The site on this YtkA-like domain-containing protein, from the Rhizobium/Agrobacterium group, poses a mixed chemical problem. Its strands display hydrophobic side chains flanked by acidic ones, and an adjoining loop is rich in proline and glutamate. A binder must cover the nonpolar surface while compensating any polar groups it takes out of water.

Target sequence: MNRTLSSGRAVLLLGLLAMNPVSAGAAAQDYEFTLLKSDIRQSRNAMVELRMTDRRSGAPVSDAIIFNTALDMAPDGMPDMGAAIEPVGSSEPGVYHFKADLSMAGGWRLRIGVMIQGEPEPVERDLILKVSP

Starting nanobody (VHH): DVQLVESGGGLVQAGGSLRLSCAASGFTLSSQSMYWGRQAPGKGREWVSDIKPDGRPTFYASSVKGRFTISRDNAKNTLYLQMNNLKPEDTALYYCVKVDKDGFHFRLVWGQGTQVTVSS

Here is the predicted structure of the unmutated complex.
Amino acid sequence: MNRTLSSGRAVLLLGLLAMNPVSAGAAAQDYEFTLLKSDIRQSRNAMVELRMTDRRSGAPVSDAIIFNTALDMAPDGMPDMGAAIEPVGSSEPGVYHFKADLSMAGGWRLRIGVMIQGEPEPVERDLILKVSP
Amino acid sequence: DVQLVESGGGLVQAGGSLRLSCAASGFTLSSQSMYWGRQAPGKGREWVSDIKPDGRPTFYASSVKGRFTISRDNAKNTLYLQMNNLKPEDTALYYCVKVDKDGFHFRLVWGQGTQVTVSS
Repeated sequence: MNRTLSSGRAVLLLGLLAMNPVSAGAAAQDYEFTLLKSDIRQSRNAMVELRMTDRRSGAPVSDAIIFNTALDMAPDGMPDMGAAIEPVGSSEPGVYHFKADLSMAGGWRLRIGVMIQGEPEPVERDLILKVSP
Repeated sequence: DVQLVESGGGLVQAGGSLRLSCAASGFTLSSQSMYWGRQAPGKGREWVSDIKPDGRPTFYASSVKGRFTISRDNAKNTLYLQMNNLKPEDTALYYCVKVDKDGFHFRLVWGQGTQVTVSS
């Protein structure tokens, strides 16, 4: 009559949650984001190009949806100094293009939020670029 | 409170059409990008389409392009997905989705989903 499943169930439920929970971290770790050029000449209409790759297969990450982009000068200690940036498409699988106002030279942080096919959670990345006069 | 309630799913024969609705409450639907996603049995979630605040769709999955159309009615705070020429592989639970900012990070708010079943 004593089925000790209640305490086992609580542990099993906690264990099941532990088995699920690394999905956000694991999904983020599965992808590589690389700026094709991380040193960009100053321009009000700069082209920024980003390659997204699946680390496990080496395949390009196609059909991603970039839902958020932001630029600031946090690398130079000015996180409140922002600039305009917007995605403008992709002409090659896994390569995504952005038009940006990089009219101020210095260190810039590009913050990206992306939805990747097959992933139930967004992937976020901070990338560093240098803007040269 | 943000709520997303999908409706309009059902059983339909291949070649048929359905129009899905997503009633949004707790925010102004046109102030944000909105998304349709789906999950077929035994498969991962697939992003189907988006619509930006200015009303432009910028993405359709290749499997639905030319057959599905995202739209919205701002007066009703409602998002739509018109699905034409349906195929058995379109069978899935369809979700309306928005992005929320949770402090310094983003999270997704999913509706409960509406089931679409396409028979051959």

Residues are numbered sequentially along each chain, without an antibody numbering scheme. All structures, and the effect of every replacement, are computed rather than measured.

At the start, binder Y35, W47 and F59 gather around target I65, while binder V99 and F106 lie against target F67. Binder H105 hydrogen-bonds to target E124, and binder L108 rests on target P122. Each mutant is compared with the parent sequence, the best binder up to that point.

## Mutant 1: H105N + F106Q

The H105N + F106Q mutant is predicted to associate less readily than the parent sequence, which is retained. Binder H105 bonds to target E124, whereas asparagine makes no lasting contact. Binder F106 spans target F67, N68 and E124, whereas glutamine keeps only F67 and loses the backbone hydrogen bond to E124. New bonds from binder W47 and S62 apparently cannot compensate.

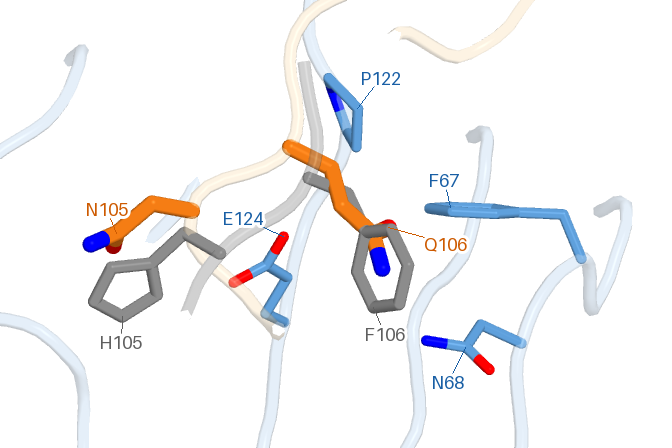
F106Q and H105N near target F67, N68, P122 and E124, with old side chains gray, new ones orange and target residues blue. Each close-up shows one of several predicted models, with close polar atoms joined by dashes; the text follows the consensus of the predictions, so the two can differ.

## Mutant 2: L29F + L108N

L29F + L108N appears beneficial to predicted binding, and both replacements enter the parent sequence. Binder position 29 has no stable target contact before or after. At binder position 108, asparagine keeps leucine's contact with target P122, adds M115, and hydrogen-bonds to the P120 backbone and, through its own backbone, to E121. Binder W47 and W110 also gain bonds to the loop's backbone. Pairing with exposed peptide groups plausibly explains the gain, although L29F may contribute.

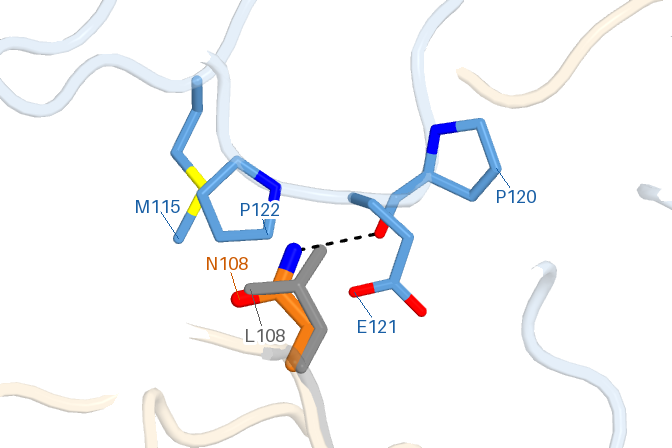
L108N beside target M115, P120, E121 and P122, with the old binder laid onto the new pose.

## Mutant 3: H105F + R107N

With H105F + R107N, the binder is expected to engage the target far less readily, so neither replacement is kept. No reliable bound arrangement emerges. Phenylalanine cannot reproduce histidine's hydrogen bond to target E124, and removing arginine takes a positive charge from the vicinity of target E121. Either could matter.

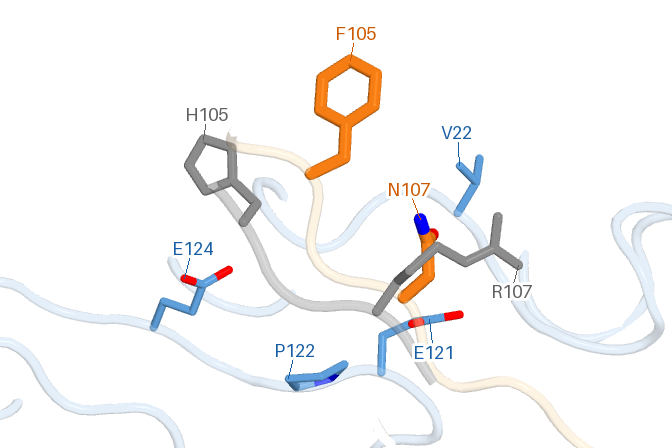
H105F and R107N laid onto the parent's pose, near target V22, E121, P122 and E124.

## Mutant 4: R107Y + N108G

The expectation is that R107Y + N108G greatly weakens binding, and the parent sequence stands. The mutant cannot be placed on the target with confidence. Binder R107 only grazes target E121 and P122, but binder N108 bonds to the target P120 backbone. Glycine removes that amide side chain and may also loosen the binder's CDR3 loop.

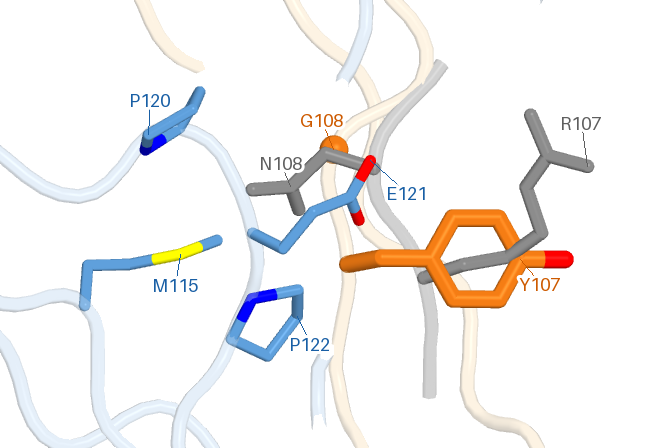
N108G and R107Y laid onto the parent's pose, near target M115, P120, E121 and P122.

## Mutant 5: F104G + R107V

Calculations indicate that F104G + R107V favors complex formation, and the pair is carried forward. Both before and after, binder position 104 merely brushes target E124, as position 107 does target E121 and P122. Binder N108 even loses its contact with target M115. The contacts do not explain this improvement.

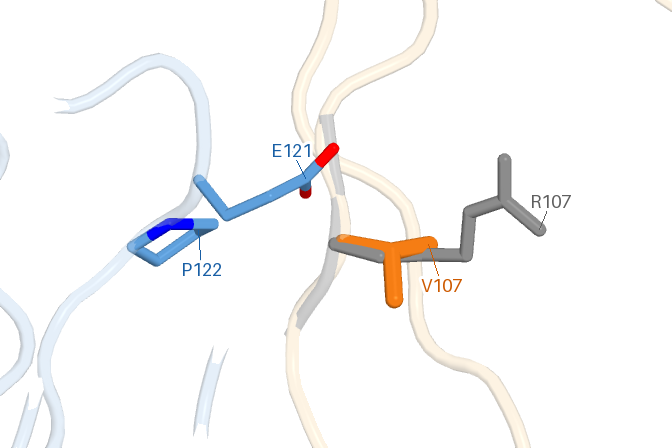
R107V beside target E121 and P122.

## Mutant 6: D50I + G104Y

D50I + G104Y severely compromises predicted affinity and is set aside. In the parent, binder D50 and G104 only skim target I65 and E124, respectively, and the mutant's placement is too uncertain to assign contacts. Tyrosine might hinder a loop shape that glycine permits, but its effect cannot be separated from isoleucine's.

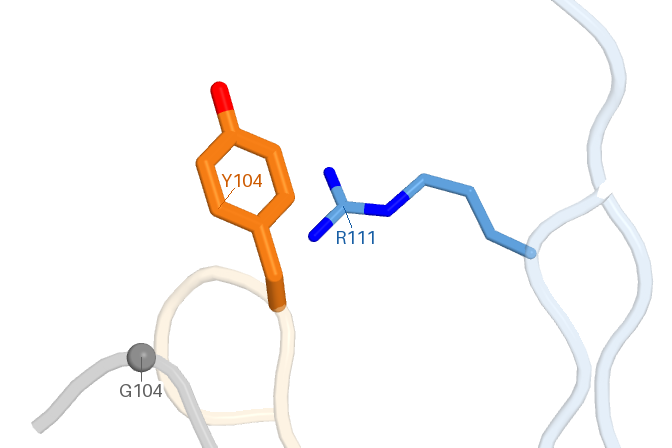
G104Y laid onto the parent's pose, near target R111.

## Mutant 7: Y35N + F59L

The Y35N + F59L mutant is modelled as associating far less readily than the parent sequence, which stays. Binder Y35 now covers target I65, F67 and M115, while asparagine scarcely reaches M115. Leucine at binder position 59 keeps target I65 but trades D63 for I66, and binder W110 loses its bond to the target loop. A short polar side chain probably leaves the hydrophobic patch poorly covered.

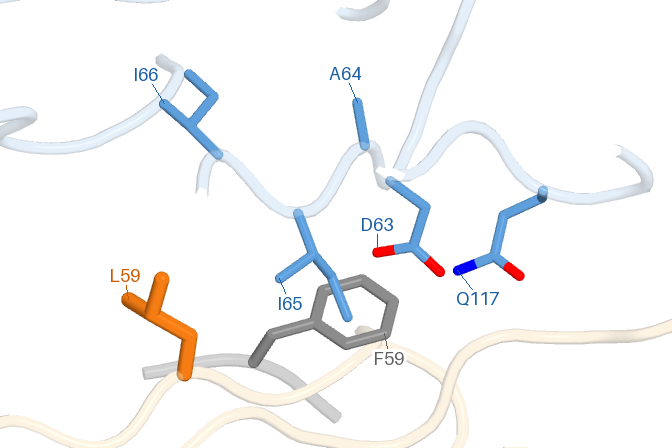
F59L among target D63, A64, I65, I66 and Q117.

## Mutant 8: F59I + V99M

F59I + V99M appears highly detrimental to computed binding and is dropped. Methionine extends binder position 99 from target F67 to M115 and P122. However, isoleucine at binder position 59 holds target I65 without D63, and binder W110 loses its bond to the target P120 backbone. Added hydrophobic contact seems insufficient to offset these losses.

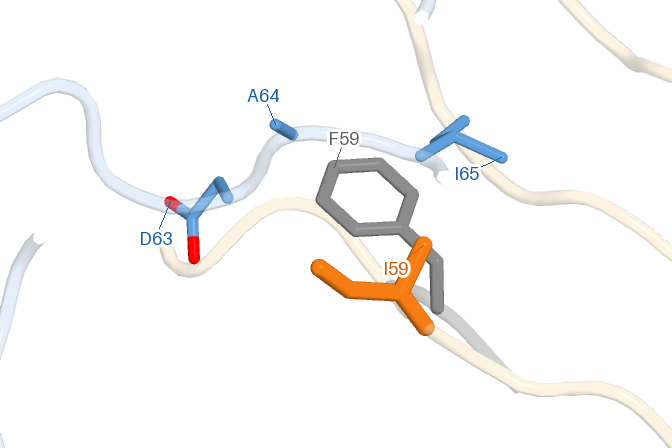
F59I beside target D63, A64 and I65, with the old binder laid onto the new pose.

## Mutant 9: F106L + V107L

Carrying F106L + V107L, the nanobody is predicted to bind far less readily, so the parent sequence is unchanged. Binder L106 preserves most of phenylalanine's contacts but misses target N68, and binder H105 no longer bonds to target E124. Binder position 107 remains peripheral. The flat ring may both fill this surface and help orient its neighbor, though V107L could also disturb the loop.

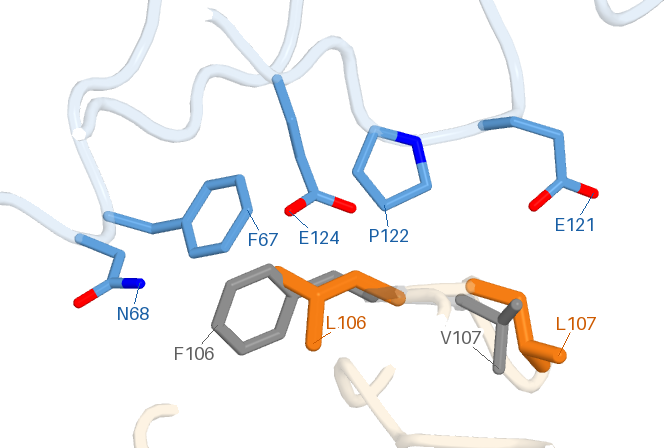
F106L and V107L near target F67, N68, E121, P122 and E124.

## Mutant 10: G104N + H105F

G104N + H105F is expected to weaken binding and is not adopted. Binder N104, like glycine, hardly meets target E124. Binder F105 exchanges histidine's hydrogen bond to E124 for glancing contacts with target V22 and E124. Together with the earlier replacements of H105, this suggests that the carboxylate needs a hydrogen-bond donor.

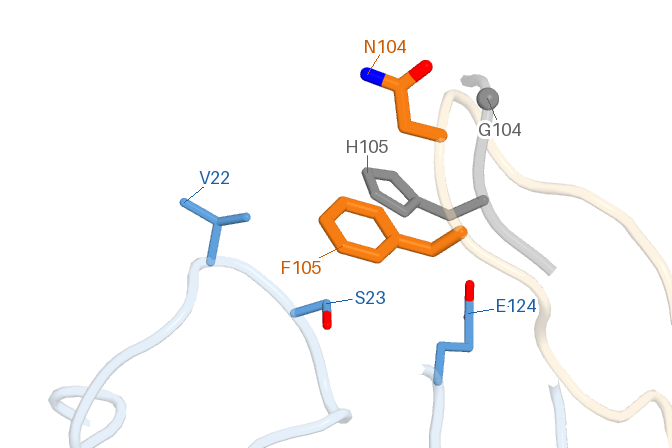
H105F and G104N near target V22, S23 and E124.

## Mutant 11: F59L + F106V

Calculations indicate that F59L + F106V strongly disfavors complex formation, and the parent sequence remains. No dependable complex is obtained. In the parent, binder F59 covers target D63 and I65, and binder F106 covers target F67, N68, P122 and E124. Shrinking both side chains probably removes support from separate parts of the interface.

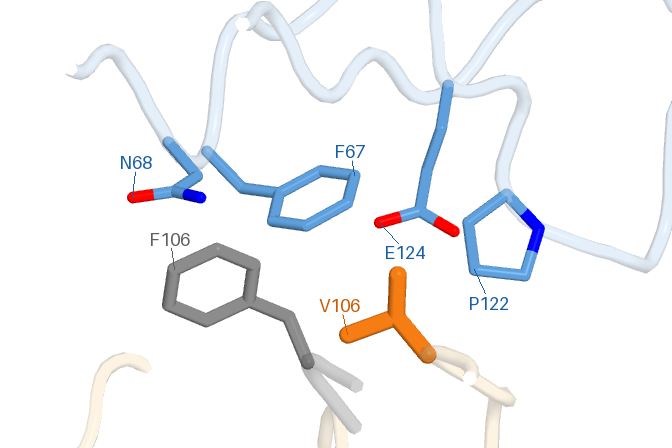
F106V near target F67, N68, P122 and E124.

## Mutant 12: F29I + F59Y

F29I + F59Y sharply reduces modelled affinity and is discarded. Binder position 29 still makes no persistent contact. Binder Y59 keeps target D63 and I65 and adds a hydrogen bond to target Q117, but the nanobody shifts. Binder Y35 leaves target I65, and binder R45 loses its backbone pairing with target G118. Accommodating the hydroxyl may cost more than its bond returns, although F29I could act indirectly.

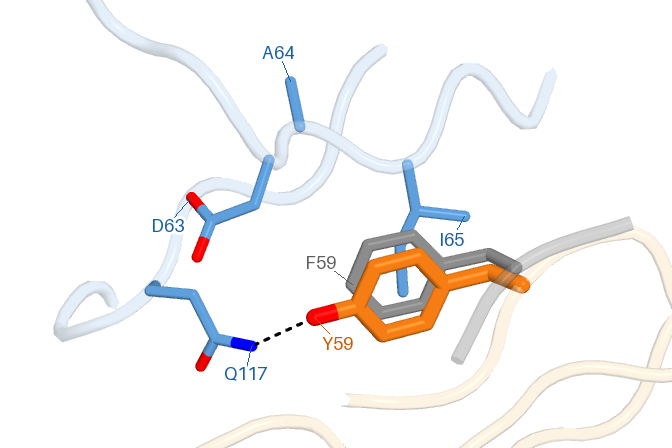
F59Y beside target D63, A64, I65 and Q117.

## Mutant 13: D50Y + V99E

The D50Y + V99E mutant is predicted to associate more readily and becomes the parent sequence. Where aspartate only grazes target I65, binder Y50 lies against both I65 and F67. Binder E99 retains valine's contact with target F67. Binder W47 gains contact with target P120, binder S62 bonds through its backbone to target D63, and binder N108 recovers target M115. An aromatic ring plausibly suits this nonpolar patch better than aspartate, but neither replacement is tested alone.

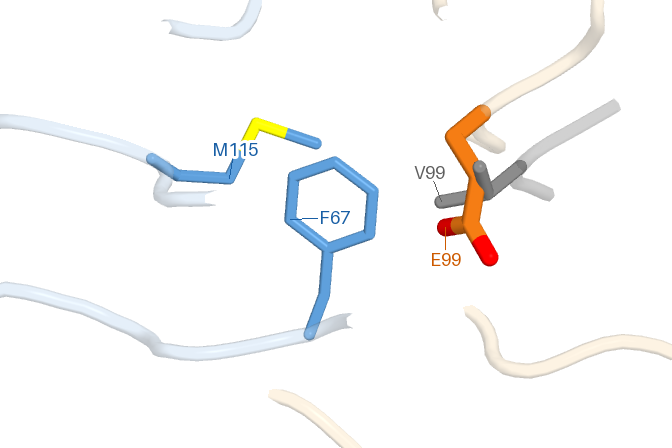
V99E near target F67 and M115.

## Mutant 14: F106N + N108F

F106N + N108F appears very damaging to predicted binding and is not retained. The swap preserves composition, yet yields no trustworthy placement. It likely mismatches both sites, taking the ring away from target F67 and the side-chain donor away from the target P120 backbone.

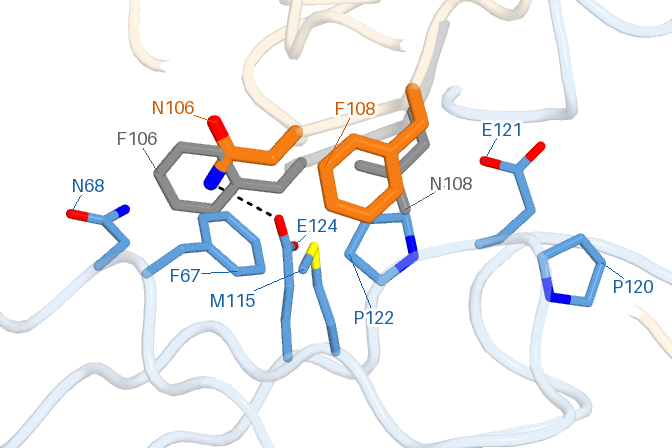
N108F and F106N near target F67, N68, M115, P120, E121, P122 and E124.

## Mutant 15: Y50D + N108L

With Y50D + N108L, the nanobody is computed to bind far less readily, and the parent sequence is kept. Binder D50 loses target F67 and only skims I65. Binder L108 rests on target E121 and P122 but lacks asparagine's hydrogen bonds and its contact with target M115. Restoring these starting residues supports the inferred roles of Y50 and N108 without distinguishing their contributions.

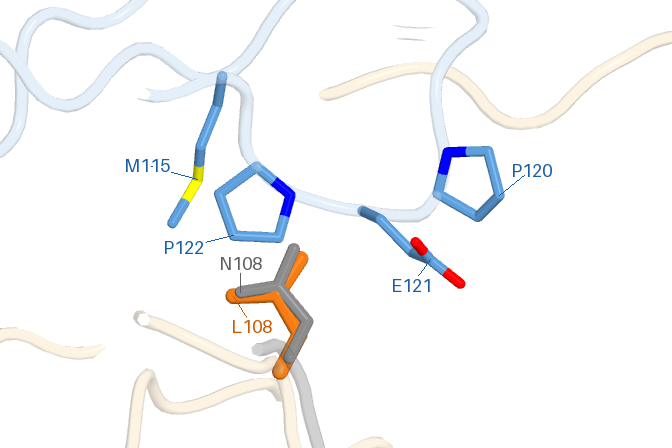
N108L beside target M115, P120, E121 and P122.

## What the target wants

The best design is mutant 13, which carries L29F + D50Y + V99E + F104G + R107V + L108N relative to the start. Its predicted binding is far better than the starting nanobody's, and its interface is modelled with confidence.

Final sequence: DVQLVESGGGLVQAGGSLRLSCAASGFTFSSQSMYWGRQAPGKGREWVSYIKPDGRPTFYASSVKGRFTISRDNAKNTLYLQMNNLKPEDTALYYCVKEDKDGGHFVNVWGQGTQVTVSS

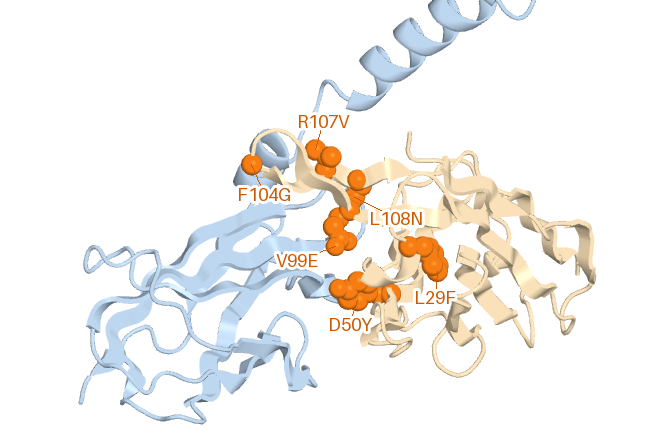
The whole final complex, with the target pale blue, the binder pale orange and side chains that differ from the start as orange spheres.

The predictions favor aromatic cover over target I65, F67 and M115, supplied by binder Y35, W47, Y50, F59 and F106. Around that patch they favor hydrogen bonds: a donor such as binder H105 for target E124, and a small amide at binder position 108 to join binder R45, W47 and W110 in engaging the target loop's backbone. Binder E99, G104 and V107 belong to the favored combination, though their individual roles are unresolved.

Because replacements come in pairs, advice on single positions remains an inference. The predictions disfavor smaller, nonaromatic side chains at binder positions 35, 50, 59 and 106, loss of hydrogen bonding at 105 or 108, and an added hydroxyl at 59 that may displace the rest of the interface.